A minibinder against a DUF4468 protein from Sphingobacterium thalpophilum

The binder covers a surface of strands and loops on a DUF4468 domain-containing protein from Sphingobacterium thalpophilum, where aromatic side chains lie among charged and polar ones. Every structure and effect on binding described here is a computed estimate, and none has been measured.

Target sequence: MKTLLTSIYFIVFLGFTMQSQAQTKEETIGWLKEKLSNNIMGRHNDPERFTEIRLMSVDEYKIVFVFKFKNYANEMKNMKEVLPISISSIDENGHFKYSDKVCQTTYDGNTKFENMSWLTIAPLEENIRARIEKALKHLTSIRPKIQETF

Starting binder, 63 residues: MSKKKLSEEELLELFKEPIELYAKGEIQFVEALDMAKKKLKKENAFSTKYMVFFEQILQKKAP

Folding the sequences together gives this model.
Amino acid sequence: MKTLLTSIYFIVFLGFTMQSQAQTKEETIGWLKEKLSNNIMGRHNDPERFTEIRLMSVDEYKIVFVFKFKNYANEMKNMKEVLPISISSIDENGHFKYSDKVCQTTYDGNTKFENMSWLTIAPLEENIRARIEKALKHLTSIRPKIQETF
Amino acid sequence: MSKKKLSEEELLELFKEPIELYAKGEIQFVEALDMAKKKLKKENAFSTKYMVFFEQILQKKAP
Repeated sequence: MKTLLTSIYFIVFLGFTMQSQAQTKEETIGWLKEKLSNNIMGRHNDPERFTEIRLMSVDEYKIVFVFKFKNYANEMKNMKEVLPISISSIDENGHFKYSDKVCQTTYDGNTKFENMSWLTIAPLEENIRARIEKALKHLTSIRPKIQETF
Repeated sequence: MSKKKLSEEELLELFKEPIELYAKGEIQFVEALDMAKKKLKKENAFSTKYMVFFEQILQKKAP
């Protein structure tokens, strides 16, 4: 009797703790929306050229930003960046890095696919670059995969 | 401190590397701008007019 009750309690406890360690897709997206909005910037060397940065959306497949870029002719260019969730890393300068040319950057209506973002994560919170990278990799691991086999 | 004035030939030689890397798709547009700016500053020749010239060259290149 005593041994059976102890075993049941232990099994229930282990099940509860395992479930409590996992973040849901919705929780991860909500966290990313907050942290991306608070920590995104242009480039460290010339932040004045990047203005009006807005996070447009986050879902389990991509992040969308829009912003303005001021070129050297003082022309304001309309920019959009589509950042796949499946990241390789966030580098030491805060860039989103990819192994393939899957990062979409639109410069005043002209779209290019690159292996790195223009926008960066500023180091405004403790370990924020590593924490965002971890959240992106978690979201990648729990999201549905849709592939055509042939 | 007086700035160095560069001829068009001298500018094109200085800009050769970032132009070639950008045309090959090895660096982004904004990375090429950073390289050109650094090269001009190293020569004590930074000028917004030289950067506009560089930008116009890049806009005609598509990796």

The binder's second helix lays F29, V30, E31 and L33 against a patch formed by the target's R43, F69, Y72, Y107, M116 and W118. Its third helix brings M51, V52 and E55 to the target's N71, Y72 and A73, while the loop before the second helix hydrogen-bonds to the target's K101, E114 and M116. All mutations are in the binder. Each design is compared with the baseline, the best design so far, which at first is the starting binder.

What Q28K+F29W does to predicted binding is weaken it greatly, leaving no reliable pose. In the baseline, the binder's Q28 hydrogen-bonds to the target's E114 and the backbone of M116, while F29 rests against the target's Y107 and W118. Lysine cannot accept a hydrogen bond as an amide can, and tryptophan needs more room than phenylalanine. Either could be responsible.

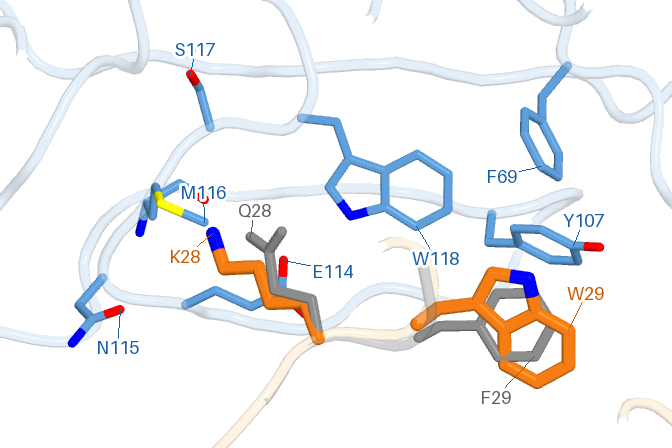
Q28K+F29W laid onto the earlier pose near the target's Y107, E114, M116 and W118, with old side chains gray, new ones orange and target residues blue. Only one of the repeated predictions is pictured each time, with dashes for its possible hydrogen bonds; a bond that most other predictions lack is treated as absent in the text.

On the matter of Q28N+A62D, predicted binding improves. The shorter N28 loses the hydrogen bond to the target's E114 but still lies against it and keeps the bond to the M116 backbone. Near the binder's C-terminus, D62 forms a salt bridge with the target's K112, where alanine had no lasting contact. The binder's D34 and T48 gain contacts with N45 and Y72 respectively, while its Y22, F29 and L33 lose theirs with K112, Y107 and F69. The new charge pair is a plausible source of the gain, though neither mutation is tested alone. Both enter the baseline.

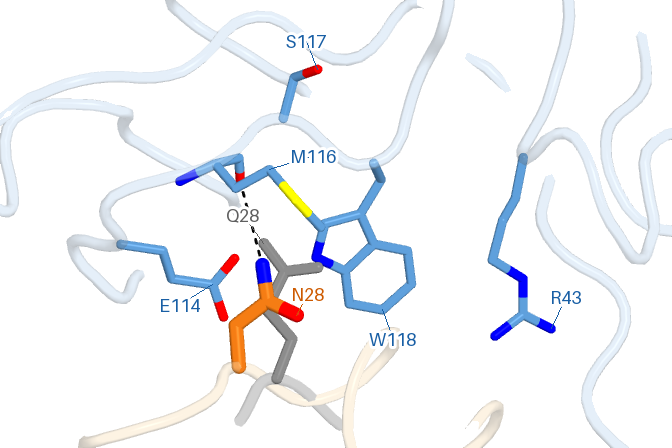
Q28N beside the target's E114, M116 and W118.

E55L, applied to this binder, is predicted to yield a much looser binder of the target, with no dependable placement. E55, on the third helix, lies against the target's N71 and Y72 and hydrogen-bonds to the Y72 backbone. Leucine offers a packing surface but no polar group, which suggests that packing alone is insufficient here.

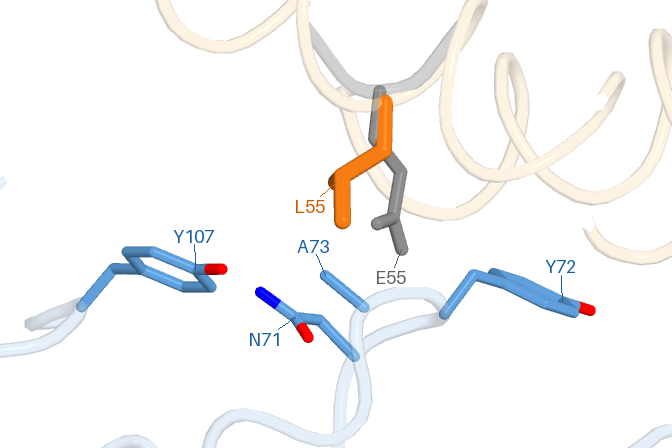
E55L laid onto the earlier pose beside the target's N71, Y72 and A73.

What L33A+K37L does in the prediction is weaken binding sharply, and the complex becomes uncertain. Both positions are on the second helix, where L33 touches the target's Y72 and K37 forms a salt bridge with the target's D46. The pair removes hydrophobic bulk and a complementary charge at once, so the cost of each is unknown.

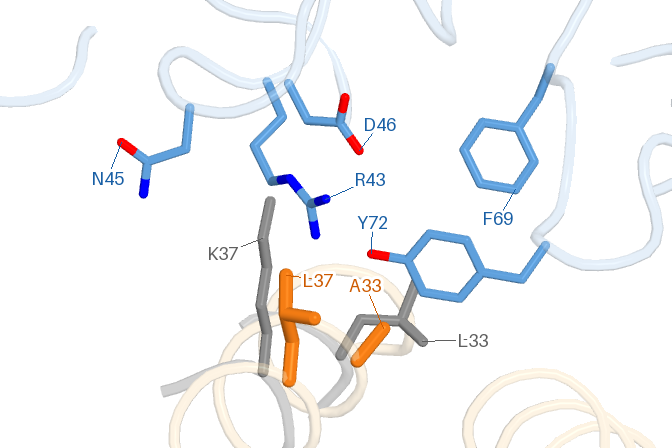
L33A+K37L near the target's D46, F69 and Y72.

On the matter of V52I+E55L, modelled binding suffers badly, again without a settled pose. The binder's V52 sits against the target's Y72 and A73, and isoleucine adds one carbon there. E55L causes a large loss by itself, so this design shows only that V52I does not rescue it.

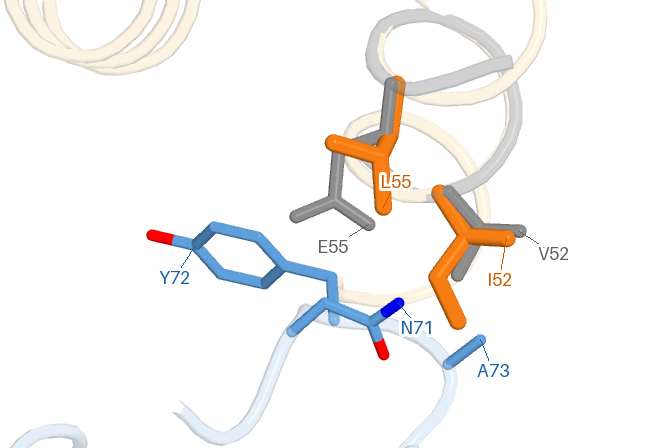
V52I+E55L laid onto the earlier pose beside the target's N71, Y72 and A73.

K37G+V52I is expected to yield a far looser binder, one that cannot be placed reliably. Glycine removes the salt bridge to the target's D46 and tends to destabilize helices, while isoleucine might crowd the target's Y72 and A73. Loss of K37 is shared with an earlier unfavorable pair, which makes it a suspect without clearing V52I.

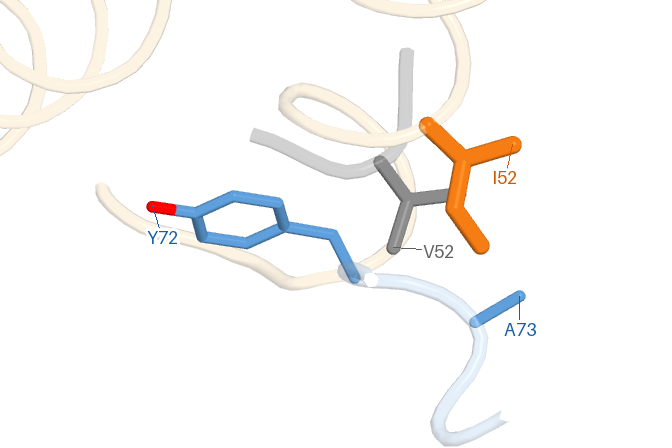
V52I beside the target's Y72 and A73.

What E55N does to computed binding is weaken it severely, with no convincing pose remaining. Asparagine is polar, but it is neutral and one carbon shorter than glutamate. Together with the leucine result, this suggests that meeting the backbone of the target's Y72 takes glutamate's reach as well as its acceptor oxygens.

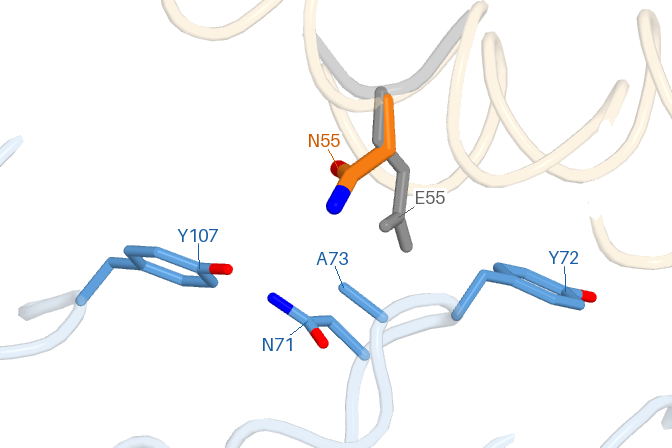
E55N laid onto the earlier pose beside the target's N71, Y72 and A73.

On the matter of G25Y+V30M, predicted binding suffers heavily, and the binder's position is left in doubt. In the baseline, the loop residue G25 hydrogen-bonds through its backbone to the target's K101. V30 makes a backbone hydrogen bond to the target's R43 and nestles against R43 and W118. Both replacements add bulk, and this design cannot separate their effects.

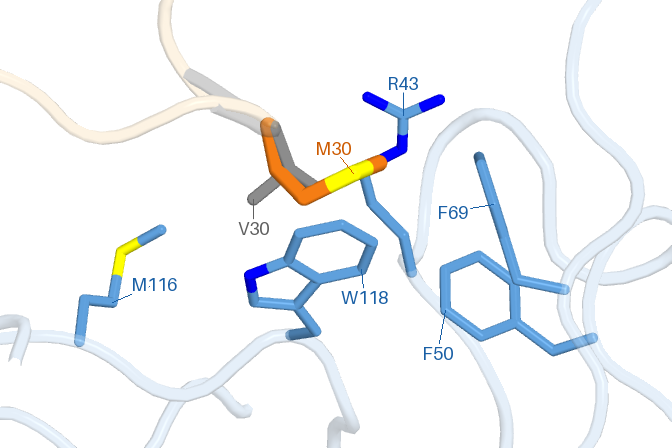
V30M laid onto the earlier pose among the target's R43, F50, F69 and W118.

G25Y alone, applied to the same baseline, also yields a much looser binder in the model, with no trustworthy pose. It suffices to explain the preceding loss, so the effect of V30M remains open. Glycine permits backbone angles that other residues adopt poorly, and the loop may need that freedom, or simply the space, to meet the target's K101.

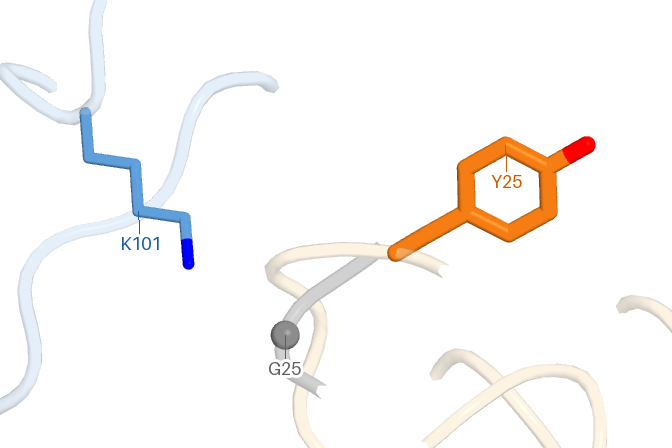
G25Y laid onto the earlier pose beside the target's K101.

What V30I+T48Q does to predicted binding is strengthen it. I30 no longer shows the backbone hydrogen bond to the target's R43, but it keeps the packing against R43 and W118 and reaches F50 and F69 as well. On the third helix, Q48 touches the target's Y72 as threonine did and adds hydrogen bonds to the Y72 backbone and N74. The binder's N28 also gains a hydrogen bond to E114. Fuller aromatic contact and a longer polar side chain could each contribute, and both mutations are carried forward.

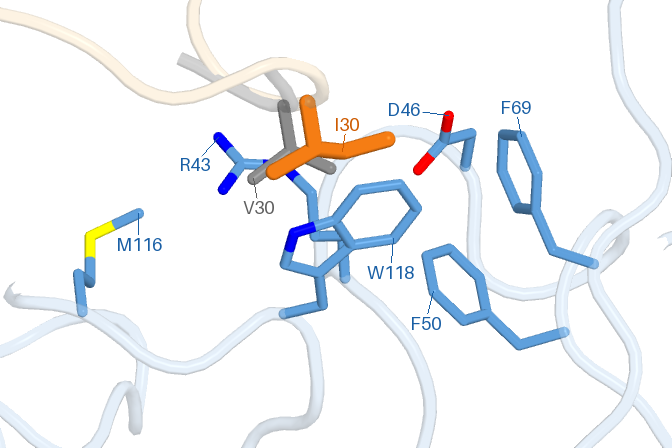
V30I among the target's R43, F50, F69 and W118.

On the matter of I30V+E55K, computed binding suffers greatly, and no clear pose emerges. Valine gives up the carbon with which isoleucine reached the target's F50 and F69, although earlier baselines dock with valine here. The likelier cause is K55, which replaces the acceptor facing the target's Y72 backbone with a positively charged donor.

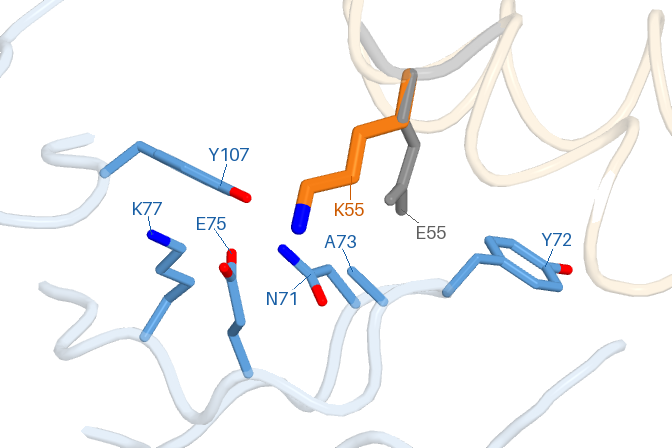
E55K laid onto the earlier pose near the target's N71, Y72, E75 and K77.

I30A, applied to this binder, is predicted to yield a far looser binder of the target. Alanine still touches the target's R43 and W118 but falls short of F50 and F69, and the binder's D34 loses its hydrogen bond to N45. A lone methyl group presumably gives up too much packing and offers nothing in exchange.

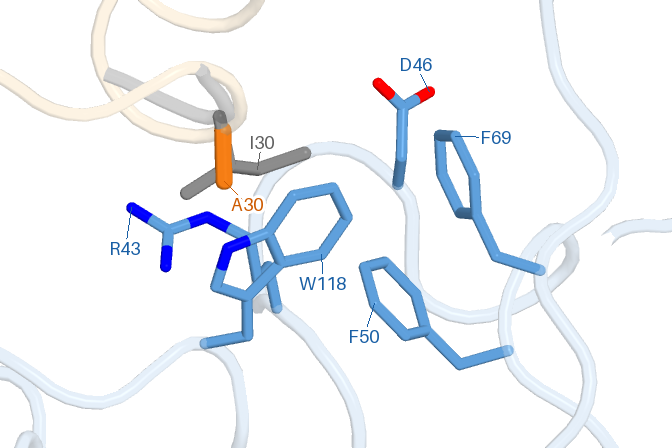
I30A among the target's R43, F50, F69 and W118.

What F29Y does to modelled binding is strengthen it. In the current baseline, F29 touches the target's Y107 and W118, whereas tyrosine retains only W118 and shows no new hydrogen bond. The contacts do not explain the gain. Y29 joins the baseline.

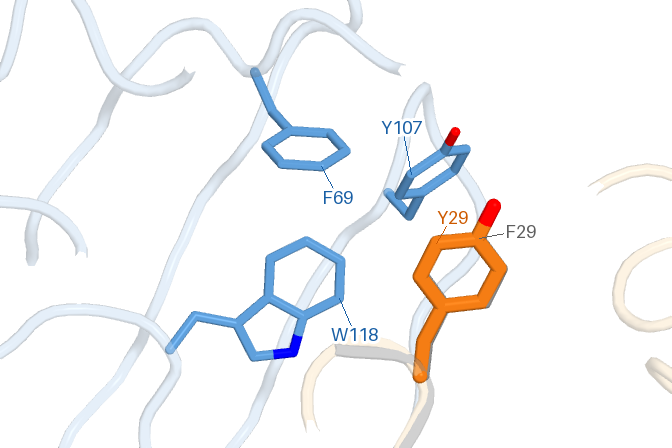
F29Y near the target's F69, Y107 and W118.

On the matter of G25L, predicted binding suffers, though the backbone hydrogen bond to the target's K101 survives. The listed contact therefore cannot account for the loss. With leucine and tyrosine both unfavorable, a reasonable inference is that a bulky side chain strains or crowds this loop.

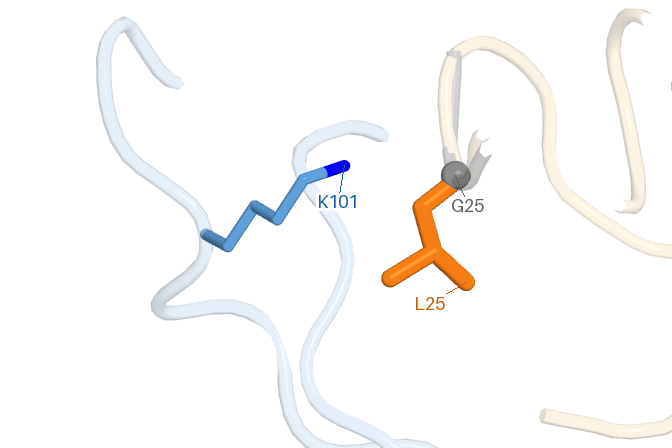
G25L beside the target's K101.

Q48E is expected to yield a binder about equivalent to the baseline. Glutamate still lies against the target's Y72, but exchanges the hydrogen bonds to the Y72 backbone and N74 for a salt bridge with the target's R49. The binder's D34 also comes to rest against R43. The gains and losses appear to balance, and Q48 stays.

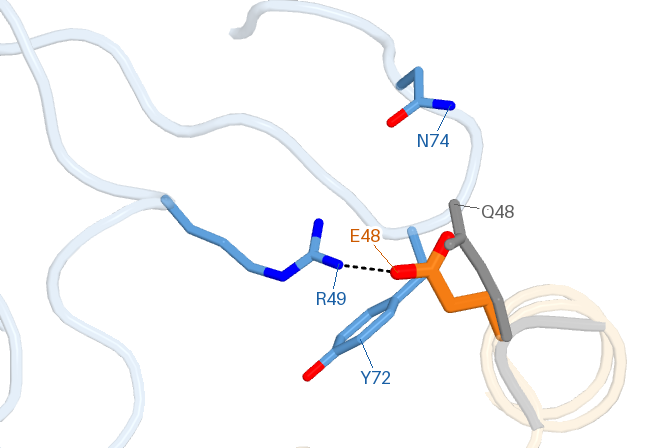
Q48E near the target's R49, Y72 and N74.

What I30D+K61Y does to predicted binding is strengthen it. D30 gives up contact with the target's F50 and F69, keeps W118 and forms a salt bridge with R43. The binder's D34 loses its own salt bridge to that arginine and packs against it instead, while K37 gains packing against the target's D46. Unlike alanine, aspartate may repay the lost aromatic contact with a charge pair. Position 61, at the end of the third helix, has no lasting target contact as either lysine or tyrosine, but an indirect contribution cannot be excluded. Both mutations are kept.

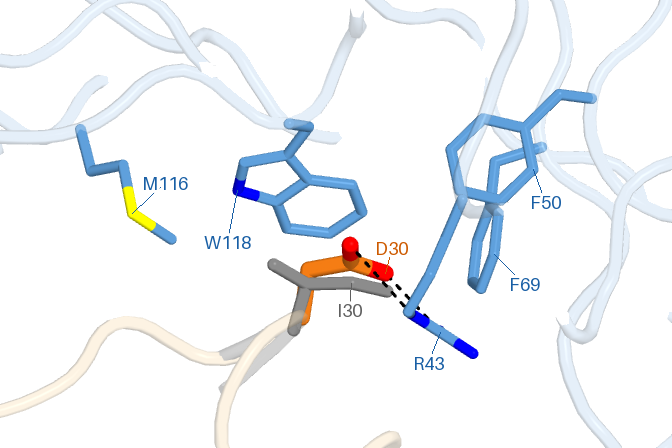
I30D among the target's R43, F50, F69 and W118.

The best design overall carries Q28N+F29Y+V30D+T48Q+K61Y+A62D relative to the start. It is predicted to bind far better than the starting binder, and its interface is modelled with confidence.

Final binder: MSKKKLSEEELLELFKEPIELYAKGEINYDEALDMAKKKLKKENAFSQKYMVFFEQILQKYDP

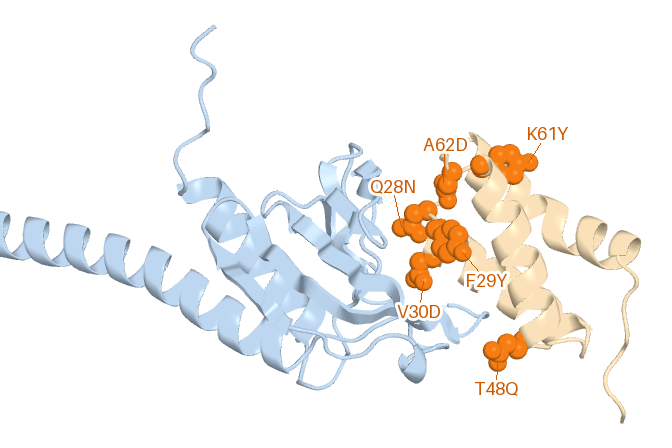
The final complex, with the target pale blue, the binder pale orange and the side chains that differ from the start shown as orange spheres.

Against this target, the predictions favor a binder that surrounds the target's Y72 with both packing and hydrogen bonds. The binder's L33, M51 and V52 supply hydrophobic contact, position 48 accepts glutamine or glutamate about equally, and position 55 calls for glutamate. At the target's R43 and W118, binder position 30 is suited by an isoleucine that reaches the nearby rings or an aspartate that pairs with the arginine, with tyrosine preferred to phenylalanine at 29. Glycine is favored at 25, beside the target's K101. The best design also has a small amide at 28 for the target's E114 and M116, lysine at 37 for D46 and aspartate at 62 for K112, though the evidence for these comes from paired mutations.

The predictions argue most directly against bulk at binder position 25, alanine at 30, and a hydrophobic or shortened replacement for E55. Lysine at 55, the pair Q28K+F29W, and removal of L33 or K37 are also best avoided, with less certainty about which individual mutation carries the cost.